# Designing a minibinder for a bacterial activator domain

A tyrosine near the end of a helix, with leucines and alanines around it and arginines nearby, marks the binding site in this story. It belongs to our target, a bacterial transcriptional activator domain-containing protein from Lachnospiraceae.

Target sequence: MALNAPSTETKAELLKKAVDLYNGDLLRSASSEHWIIRQSVHYQHRYIGAVTELLKTLHQDQDYHCVHRYAAKALAIVPHSADIYYWLIHAIHKQGHTEIARSELRTAKHRLLDEDYAMLENRLSVEANMT

Starting minibinder: MPRRRYRVLRRKLRSSSGDIVELVLVDEDGVARLTLKVNGKELLAQVGDGDEMADAFDVILDLIEAKDENLEVLEVEEVEEEVEEEN

The predicted pose of the binder on its target:
Amino acid sequence: MALNAPSTETKAELLKKAVDLYNGDLLRSASSEHWIIRQSVHYQHRYIGAVTELLKTLHQDQDYHCVHRYAAKALAIVPHSADIYYWLIHAIHKQGHTEIARSELRTAKHRLLDEDYAMLENRLSVEANMT
Amino acid sequence: MPRRRYRVLRRKLRSSSGDIVELVLVDEDGVARLTLKVNGKELLAQVGDGDEMADAFDVILDLIEAKDENLEVLEVEEVEEEVEEEN
Repeated sequence: MALNAPSTETKAELLKKAVDLYNGDLLRSASSEHWIIRQSVHYQHRYIGAVTELLKTLHQDQDYHCVHRYAAKALAIVPHSADIYYWLIHAIHKQGHTEIARSELRTAKHRLLDEDYAMLENRLSVEANMT
Repeated sequence: MPRRRYRVLRRKLRSSSGDIVELVLVDEDGVARLTLKVNGKELLAQVGDGDEMADAFDVILDLIEAKDENLEVLEVEEVEEEVEEEN
């Protein structure tokens, strides 16, 4: 019985706080420079990777409300990320909000390149068939 | 003979605007405390499972690096020891 340490909520709680700090006042005086840097492919990749770990952790906890909330926040920063759209739409669907999920899928179709949208739609379709 | 783990992960960084960032994890026997300080002010502090906090350490470091691409590394510390418990 090696797993007696308290672990629920702790990782997810910490990562939520960290992402909130990133969106707010994590580092001072660099906001305009950070805006320029956040437009670079390198910075978007790091941010998407970190947020994806939060989303996975929340998903494992079945906290679909928070998956939805943090995916929506992430899309304000990386609005063309098919990966984040997957988490958003998946969570909305898990909340039972099928019409809202369909509306977000339509939004993704207008924002994403055709190839990225096709992959998103396929990924969502595979998940629906396996449930 | 029970064995106890002691682990420290530490990064001290300077941002392009001169902020001093210190991210520290101390894990004692599978229970870890993670802290993030910026210019001496503690912005995050949490106790939790050692493995989960180590995962979080890596994610938080990625977020810091995503905020400032030109971070200067001032200190890196990674220590891991096993300590025998006295009966």

All structures and outcomes here come from computation, with nothing measured in the lab. Each mutant carries substitutions in the binder and is compared with the current lead, the best design so far.

## 1. Position 63

Changing leucine 63 to glycine is predicted to weaken binding severely. From the binder's helix, Leu63 rests against the target's Ala18, Val19, Tyr22 and Ala50, and without it no reliable pose emerges. Glycine probably leaves this hydrophobic patch unfilled and loosens the helix too.

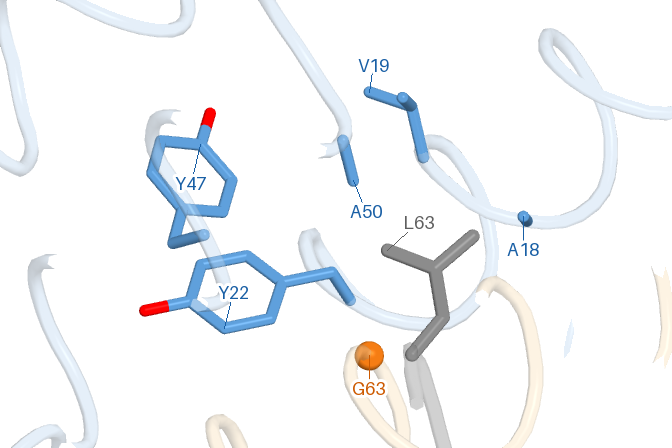
Leucine 63 to glycine beside target Ala18, Val19 and Tyr22, with the old side chain gray, the new orange and the target blue. These views use one predicted model apiece and draw its polar contacts as dashes; some don't hold up in repeat predictions, and the text doesn't count them.

## 2. Positions 19, 52 and 67

This mutant combines aspartate 19 to tyrosine, glutamate 52 to lysine and lysine 67 to threonine. It underperforms badly in silico, with no dependable pose. In the lead, Asp19 forms a salt bridge with target Arg28, Glu52 lies against target Lys11, and Lys67 hydrogen-bonds to the backbone of target Tyr22. Disturbing any of these could be responsible.

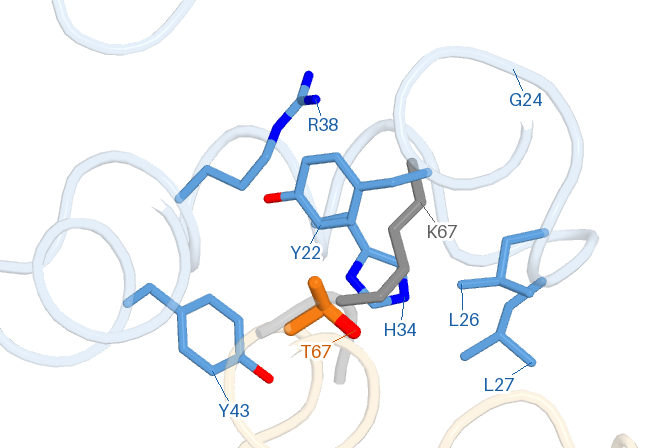
Lysine 67 to threonine, overlaid on the lead's pose near target Tyr22 and Leu27.

## 3. Positions 46, 49 and 63

With glutamine 46 to asparagine, aspartate 49 to leucine and leucine 63 to tryptophan, the modelled interface deteriorates sharply. The binder has no convincing placement. Tryptophan may be too bulky for Leu63's niche, though Gln46's hydrogen bond to target Thr10 is also at stake. Asp49 has no steady contact to lose.

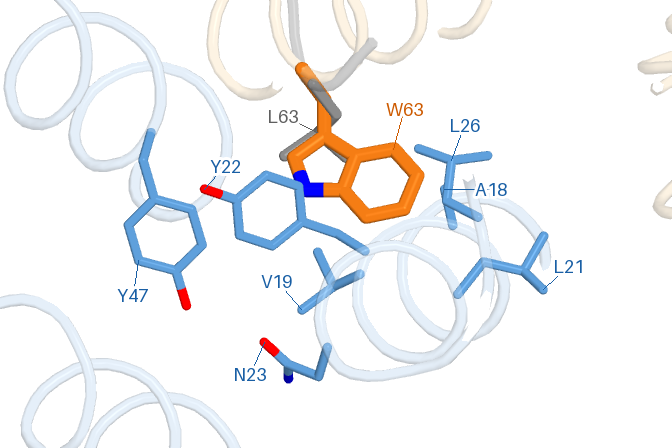
Leucine 63 to tryptophan, overlaid on the lead's pose near target Ala18, Val19 and Tyr22.

## 4. Positions 17, 43 and 69

Together, serine 17 to alanine, leucine 43 to isoleucine and glutamate 69 to arginine are expected to reduce affinity. The new residues behave much like the old: Ala17 bonds to target Arg28, Ile43 grazes target Leu21, and Arg69 stays on target Tyr43. Elsewhere, the binder's Leu34 and Leu44 lose some packing, but no single cause stands out.

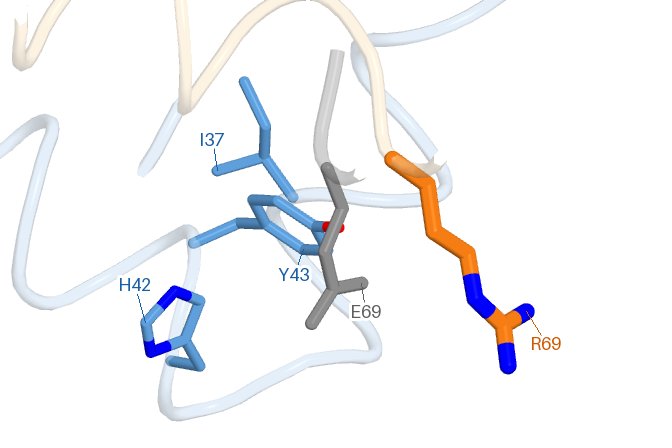
Glutamate 69 to arginine near target Ile37 and Tyr43.

## 5. Position 67

Swapping lysine 67 to leucine is predicted to be damaging. Leucine keeps the packing on target Tyr22 and Leu27 and adds Leu26 and Ala30, but cannot hydrogen-bond to the Tyr22 backbone. That bond seems to be worth more than the extra hydrophobic contact.

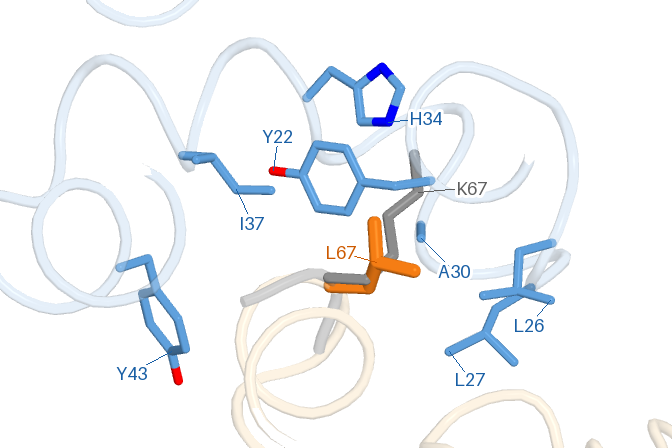
Lysine 67 to leucine among target Tyr22, Leu26, Leu27 and Ala30.

## 6. Positions 19, 34 and 52

Next come aspartate 19 to phenylalanine, leucine 34 to tyrosine and glutamate 52 to asparagine, which are predicted to weaken binding greatly. No credible pose remains. Phenylalanine cannot form the salt bridge with target Arg28, although changes beside target Leu14 and Lys11 could matter just as much.

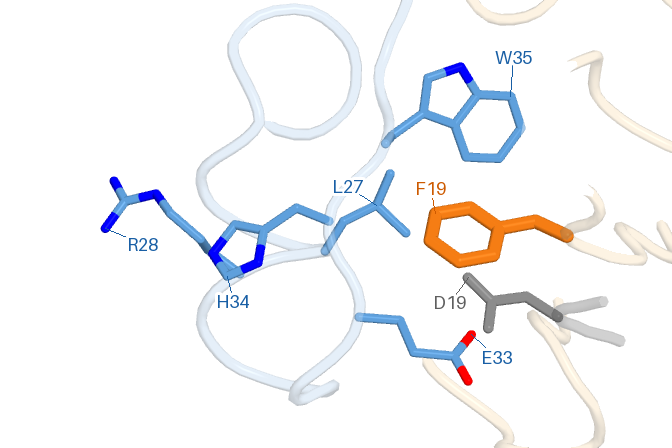
Aspartate 19 to phenylalanine near target Leu27 and Arg28.

## 7. Position 56

The substitution of alanine 56 to serine is expected to reduce affinity drastically. Ala56 sits on the binder's helix against target Leu14, and the mutant finds no trustworthy pose. A hydroxyl is probably costly in such a greasy spot, and serine also suits helices less well.

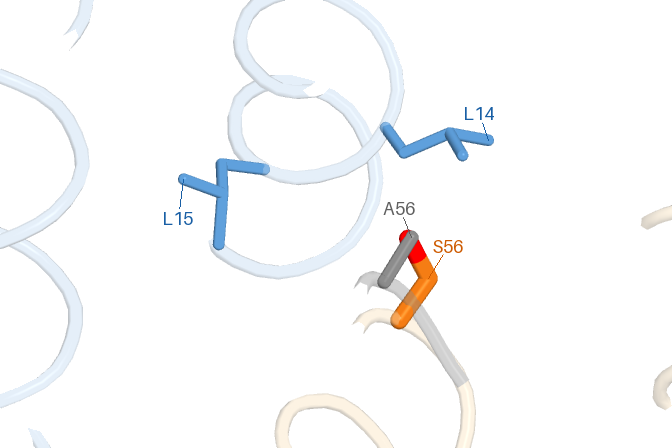
Alanine 56 to serine beside target Leu14 and Leu15.

## 8. Position 63

On changing leucine 63 to phenylalanine, the modelled interface deteriorates severely. The pose is uncertain even though the side chain stays hydrophobic. Taken with the glycine result, this suggests that the space between target Ala18, Val19, Tyr22 and Ala50 calls for leucine's size and shape.

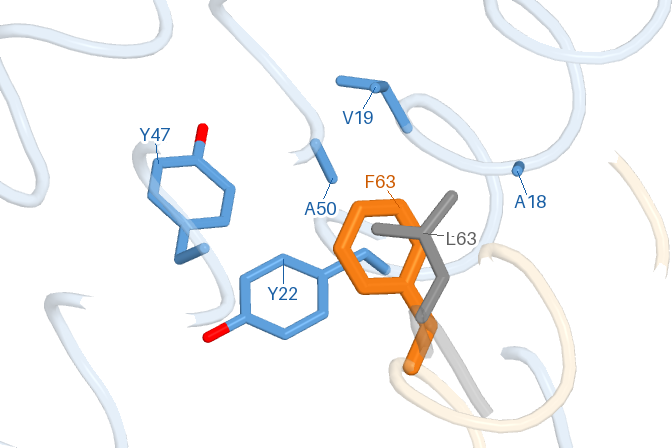
Leucine 63 to phenylalanine among target Ala18, Val19, Tyr22 and Ala50.

## 9. Positions 17, 45 and 46

A mutant with serine 17 to alanine, alanine 45 to lysine and glutamine 46 to glycine outperforms the current lead in silico and replaces it. In its loop, Ala17 both packs against target Arg28 and bonds to it through the binder's backbone. On the strand, Lys45 and Gly46 only brush target Glu9 and Leu14, and Gln46's bond to target Thr10 disappears. These contacts do not reveal which substitution helps.

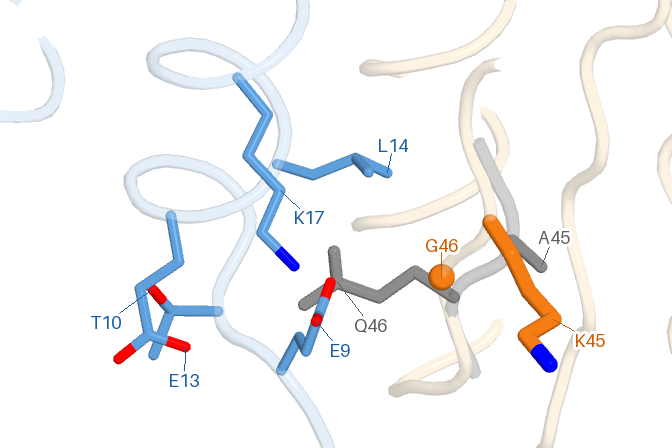
Glutamine 46 to glycine and alanine 45 to lysine near target Glu9, Thr10 and Leu14.

## 10. Position 67

Changing lysine 67 to methionine is predicted to weaken binding. Methionine still lies against target Tyr22 and Leu26, but loses the hydrogen bonds that lysine makes in this lead to the Tyr22 backbone and His34. As with leucine, the missing amino group is the likely reason.

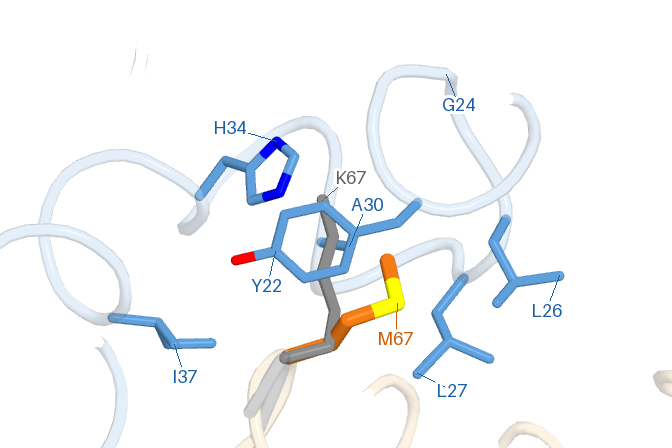
Lysine 67 to methionine near target Tyr22, Leu26 and His34.

## 11. Position 66

The substitution of alanine 66 to leucine is expected to enhance affinity, and this mutant becomes the current lead. Where the helix's alanine touches only target Tyr47, leucine reaches Tyr22, Tyr43 and Arg46 as well, and its backbone bonds to target His34. The larger side chain appears to fill a tyrosine-lined hollow that alanine leaves open.

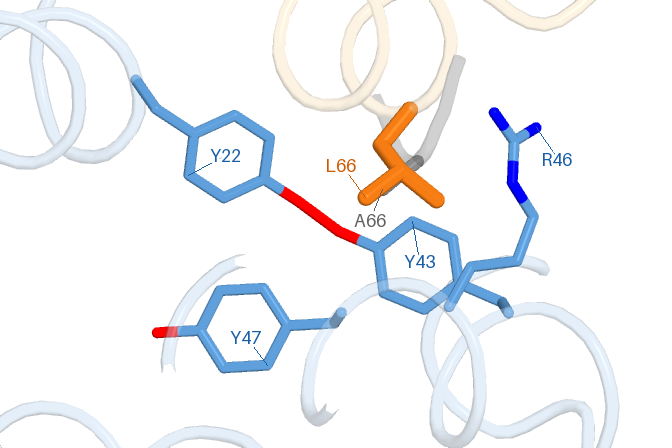
Alanine 66 to leucine among target Tyr22, Tyr43, Arg46 and Tyr47.

## 12. Positions 44, 59 and 63

Combining leucine 44 to methionine, valine 59 to arginine and leucine 63 to lysine is predicted to be highly damaging. No reliable pose survives. Val59 and Leu63 normally cover hydrophobic surface around target Ala50, where burying positive charges is probably expensive. Methionine's part cannot be separated out.

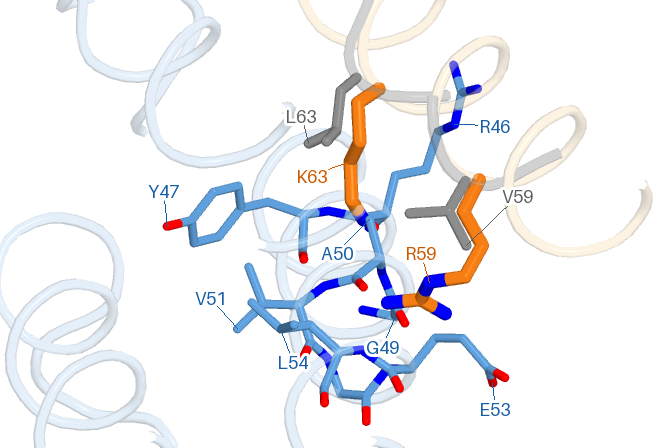
Leucine 63 to lysine and valine 59 to arginine, overlaid on the lead's pose near target Arg46, Ala50 and Glu53.

## 13. Position 52

Shortening glutamate 52 to aspartate is predicted to be tolerated, with no real gain, so the lead stays. Both acids lie against target Lys11, suggesting that their exact length matters little.

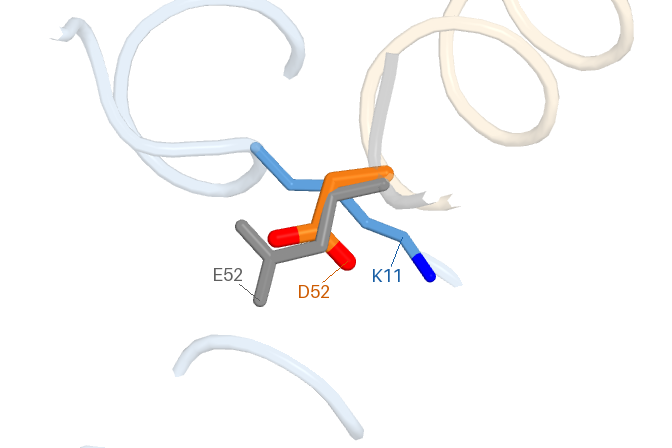
Glutamate 52 to aspartate beside target Lys11.

## 14. Positions 18, 44 and 71

The mutant carrying glycine 18 to phenylalanine, leucine 44 to tyrosine and leucine 71 to tryptophan underperforms by a wide margin in silico. Tyr44 rests on target Leu14, giving up leucine's contacts with Lys17, Ala18 and Leu21. Trp71 gains target Leu27 and Phe18 merely skims target Arg28, while the binder's Ala17 stops packing there. The rings may be too large, though none is tested alone.

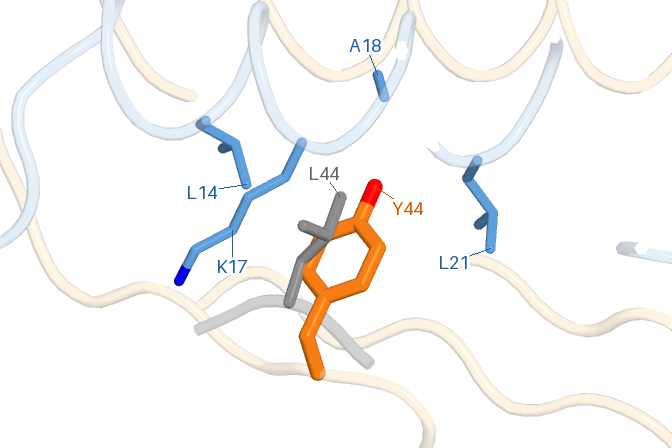
Leucine 44 to tyrosine near target Leu14, Lys17, Ala18 and Leu21.

## 15. Position 29

With aspartate 29 to asparagine, the modelled interface is essentially unchanged, and the lead is kept. This loop position makes no steady target contact in either form, which probably explains why its charge is dispensable.

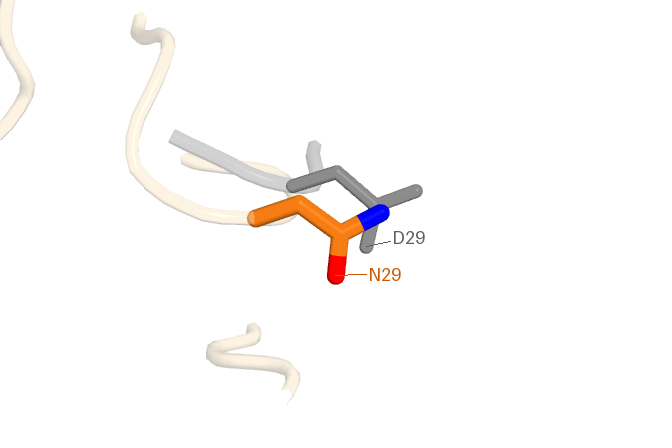
Aspartate 29 to asparagine, with no target residue close enough to show.

## 16. Positions 45, 53 and 59

Lysine 45 to histidine, methionine 53 to alanine and valine 59 to proline are together expected to reduce affinity. His45 gains a backbone bond to target Lys17, but Ala53 hardly reaches target Leu14 and Pro59 loses target Ala50. The salt bridge from binder Asp55 to target Lys11 also goes. Thinner packing and a proline-distorted helix are both plausible causes.

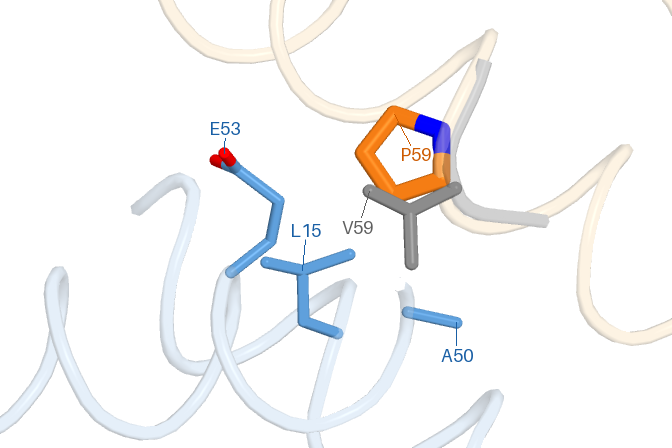
Valine 59 to proline near target Leu15, Ala50 and Glu53.

## 17. Positions 44, 45 and 59

After changing leucine 44 to glutamine, lysine 45 to arginine and valine 59 to glutamine, the modelled interface deteriorates dramatically. The binder's placement becomes unreliable. Polar amides are probably poor replacements for Leu44, against target Ala18 and Leu21, and Val59, against target Leu15 and Ala50, though arginine may contribute.

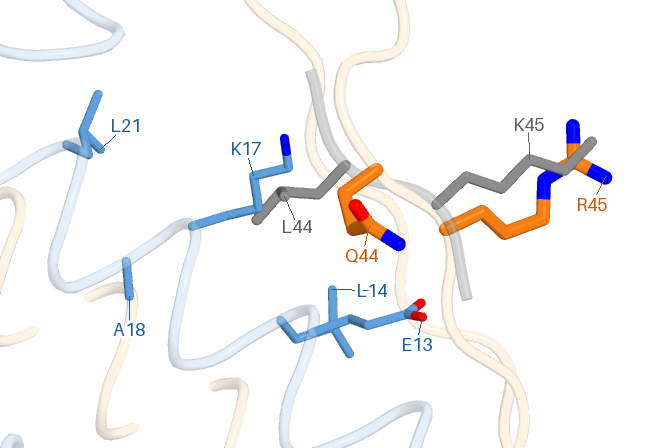
Leucine 44 to glutamine and lysine 45 to arginine near target Lys17, Ala18 and Leu21.

## 18. Positions 43, 53 and 66

This mutant has leucine 43 to isoleucine, methionine 53 to phenylalanine and leucine 66 to phenylalanine, a set predicted to weaken binding greatly. Phe66 keeps target Tyr22 and Tyr43 but loses Arg46, Tyr47 and the bond to His34. Phe53 adds target Glu9, Ile43 eases off target Leu21, and the binder's hydrogen bonds to target Arg28 vanish. The added bulk may shift the whole binder.

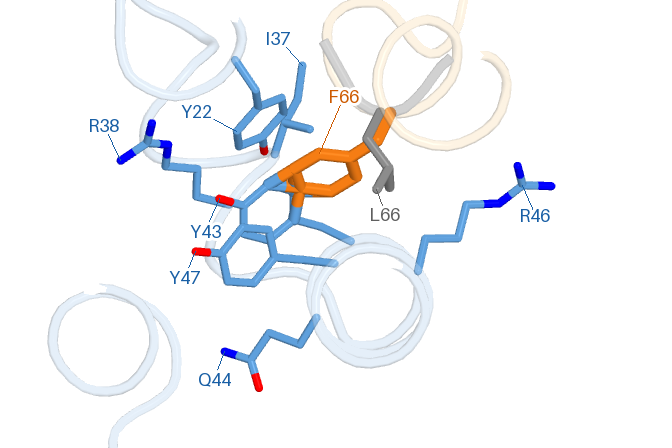
Leucine 66 to phenylalanine among target Tyr22, Tyr43, Arg46 and Tyr47.

## What this target wants

The best design is mutant 11, which carries serine 17 to alanine, alanine 45 to lysine, glutamine 46 to glycine and alanine 66 to leucine. It far outperforms the start in silico, with a confidently predicted interface.

Final sequence: MPRRRYRVLRRKLRSSAGDIVELVLVDEDGVARLTLKVNGKELLKGVGDGDEMADAFDVILDLIELKDENLEVLEVEEVEEEVEEEN

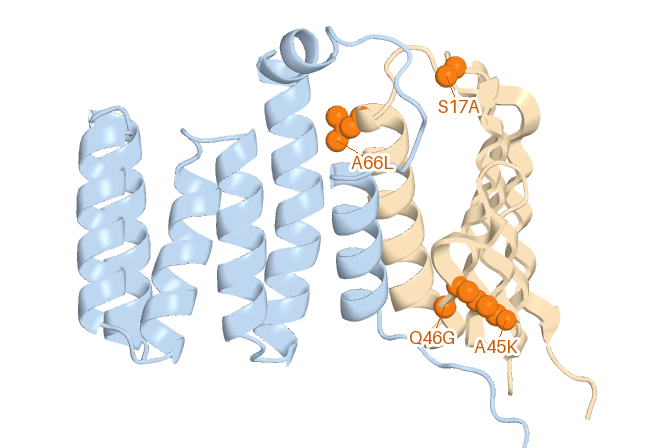
The final complex, with the target pale blue, the binder pale orange and side chains changed from the start as orange spheres.

The predictions favor a binder helix with closely fitted aliphatic side chains: Leu63 by target Ala18 and Tyr22, Leu66 among the target's tyrosines, and a small, nonpolar Ala56. The binder's Leu44, Met53 and Val59 extend this hydrophobic face, although the evidence for them comes from combined substitutions.

Around the rim, the models prefer Lys67, whose amino group bonds to the target backbone. They also retain acids facing the target's basic residues: Asp19 at Arg28, Asp55 at Lys11, and Asp62 and Glu65 at Arg46. Binder positions 29 and 52 accept conservative swaps.

The substitutions to avoid, on these predictions, are glycine or an aromatic ring at binder position 63, serine at 56 and a purely hydrophobic side chain at 67. More tentatively, rings, charges and polar groups are best kept out of the rest of the aliphatic face.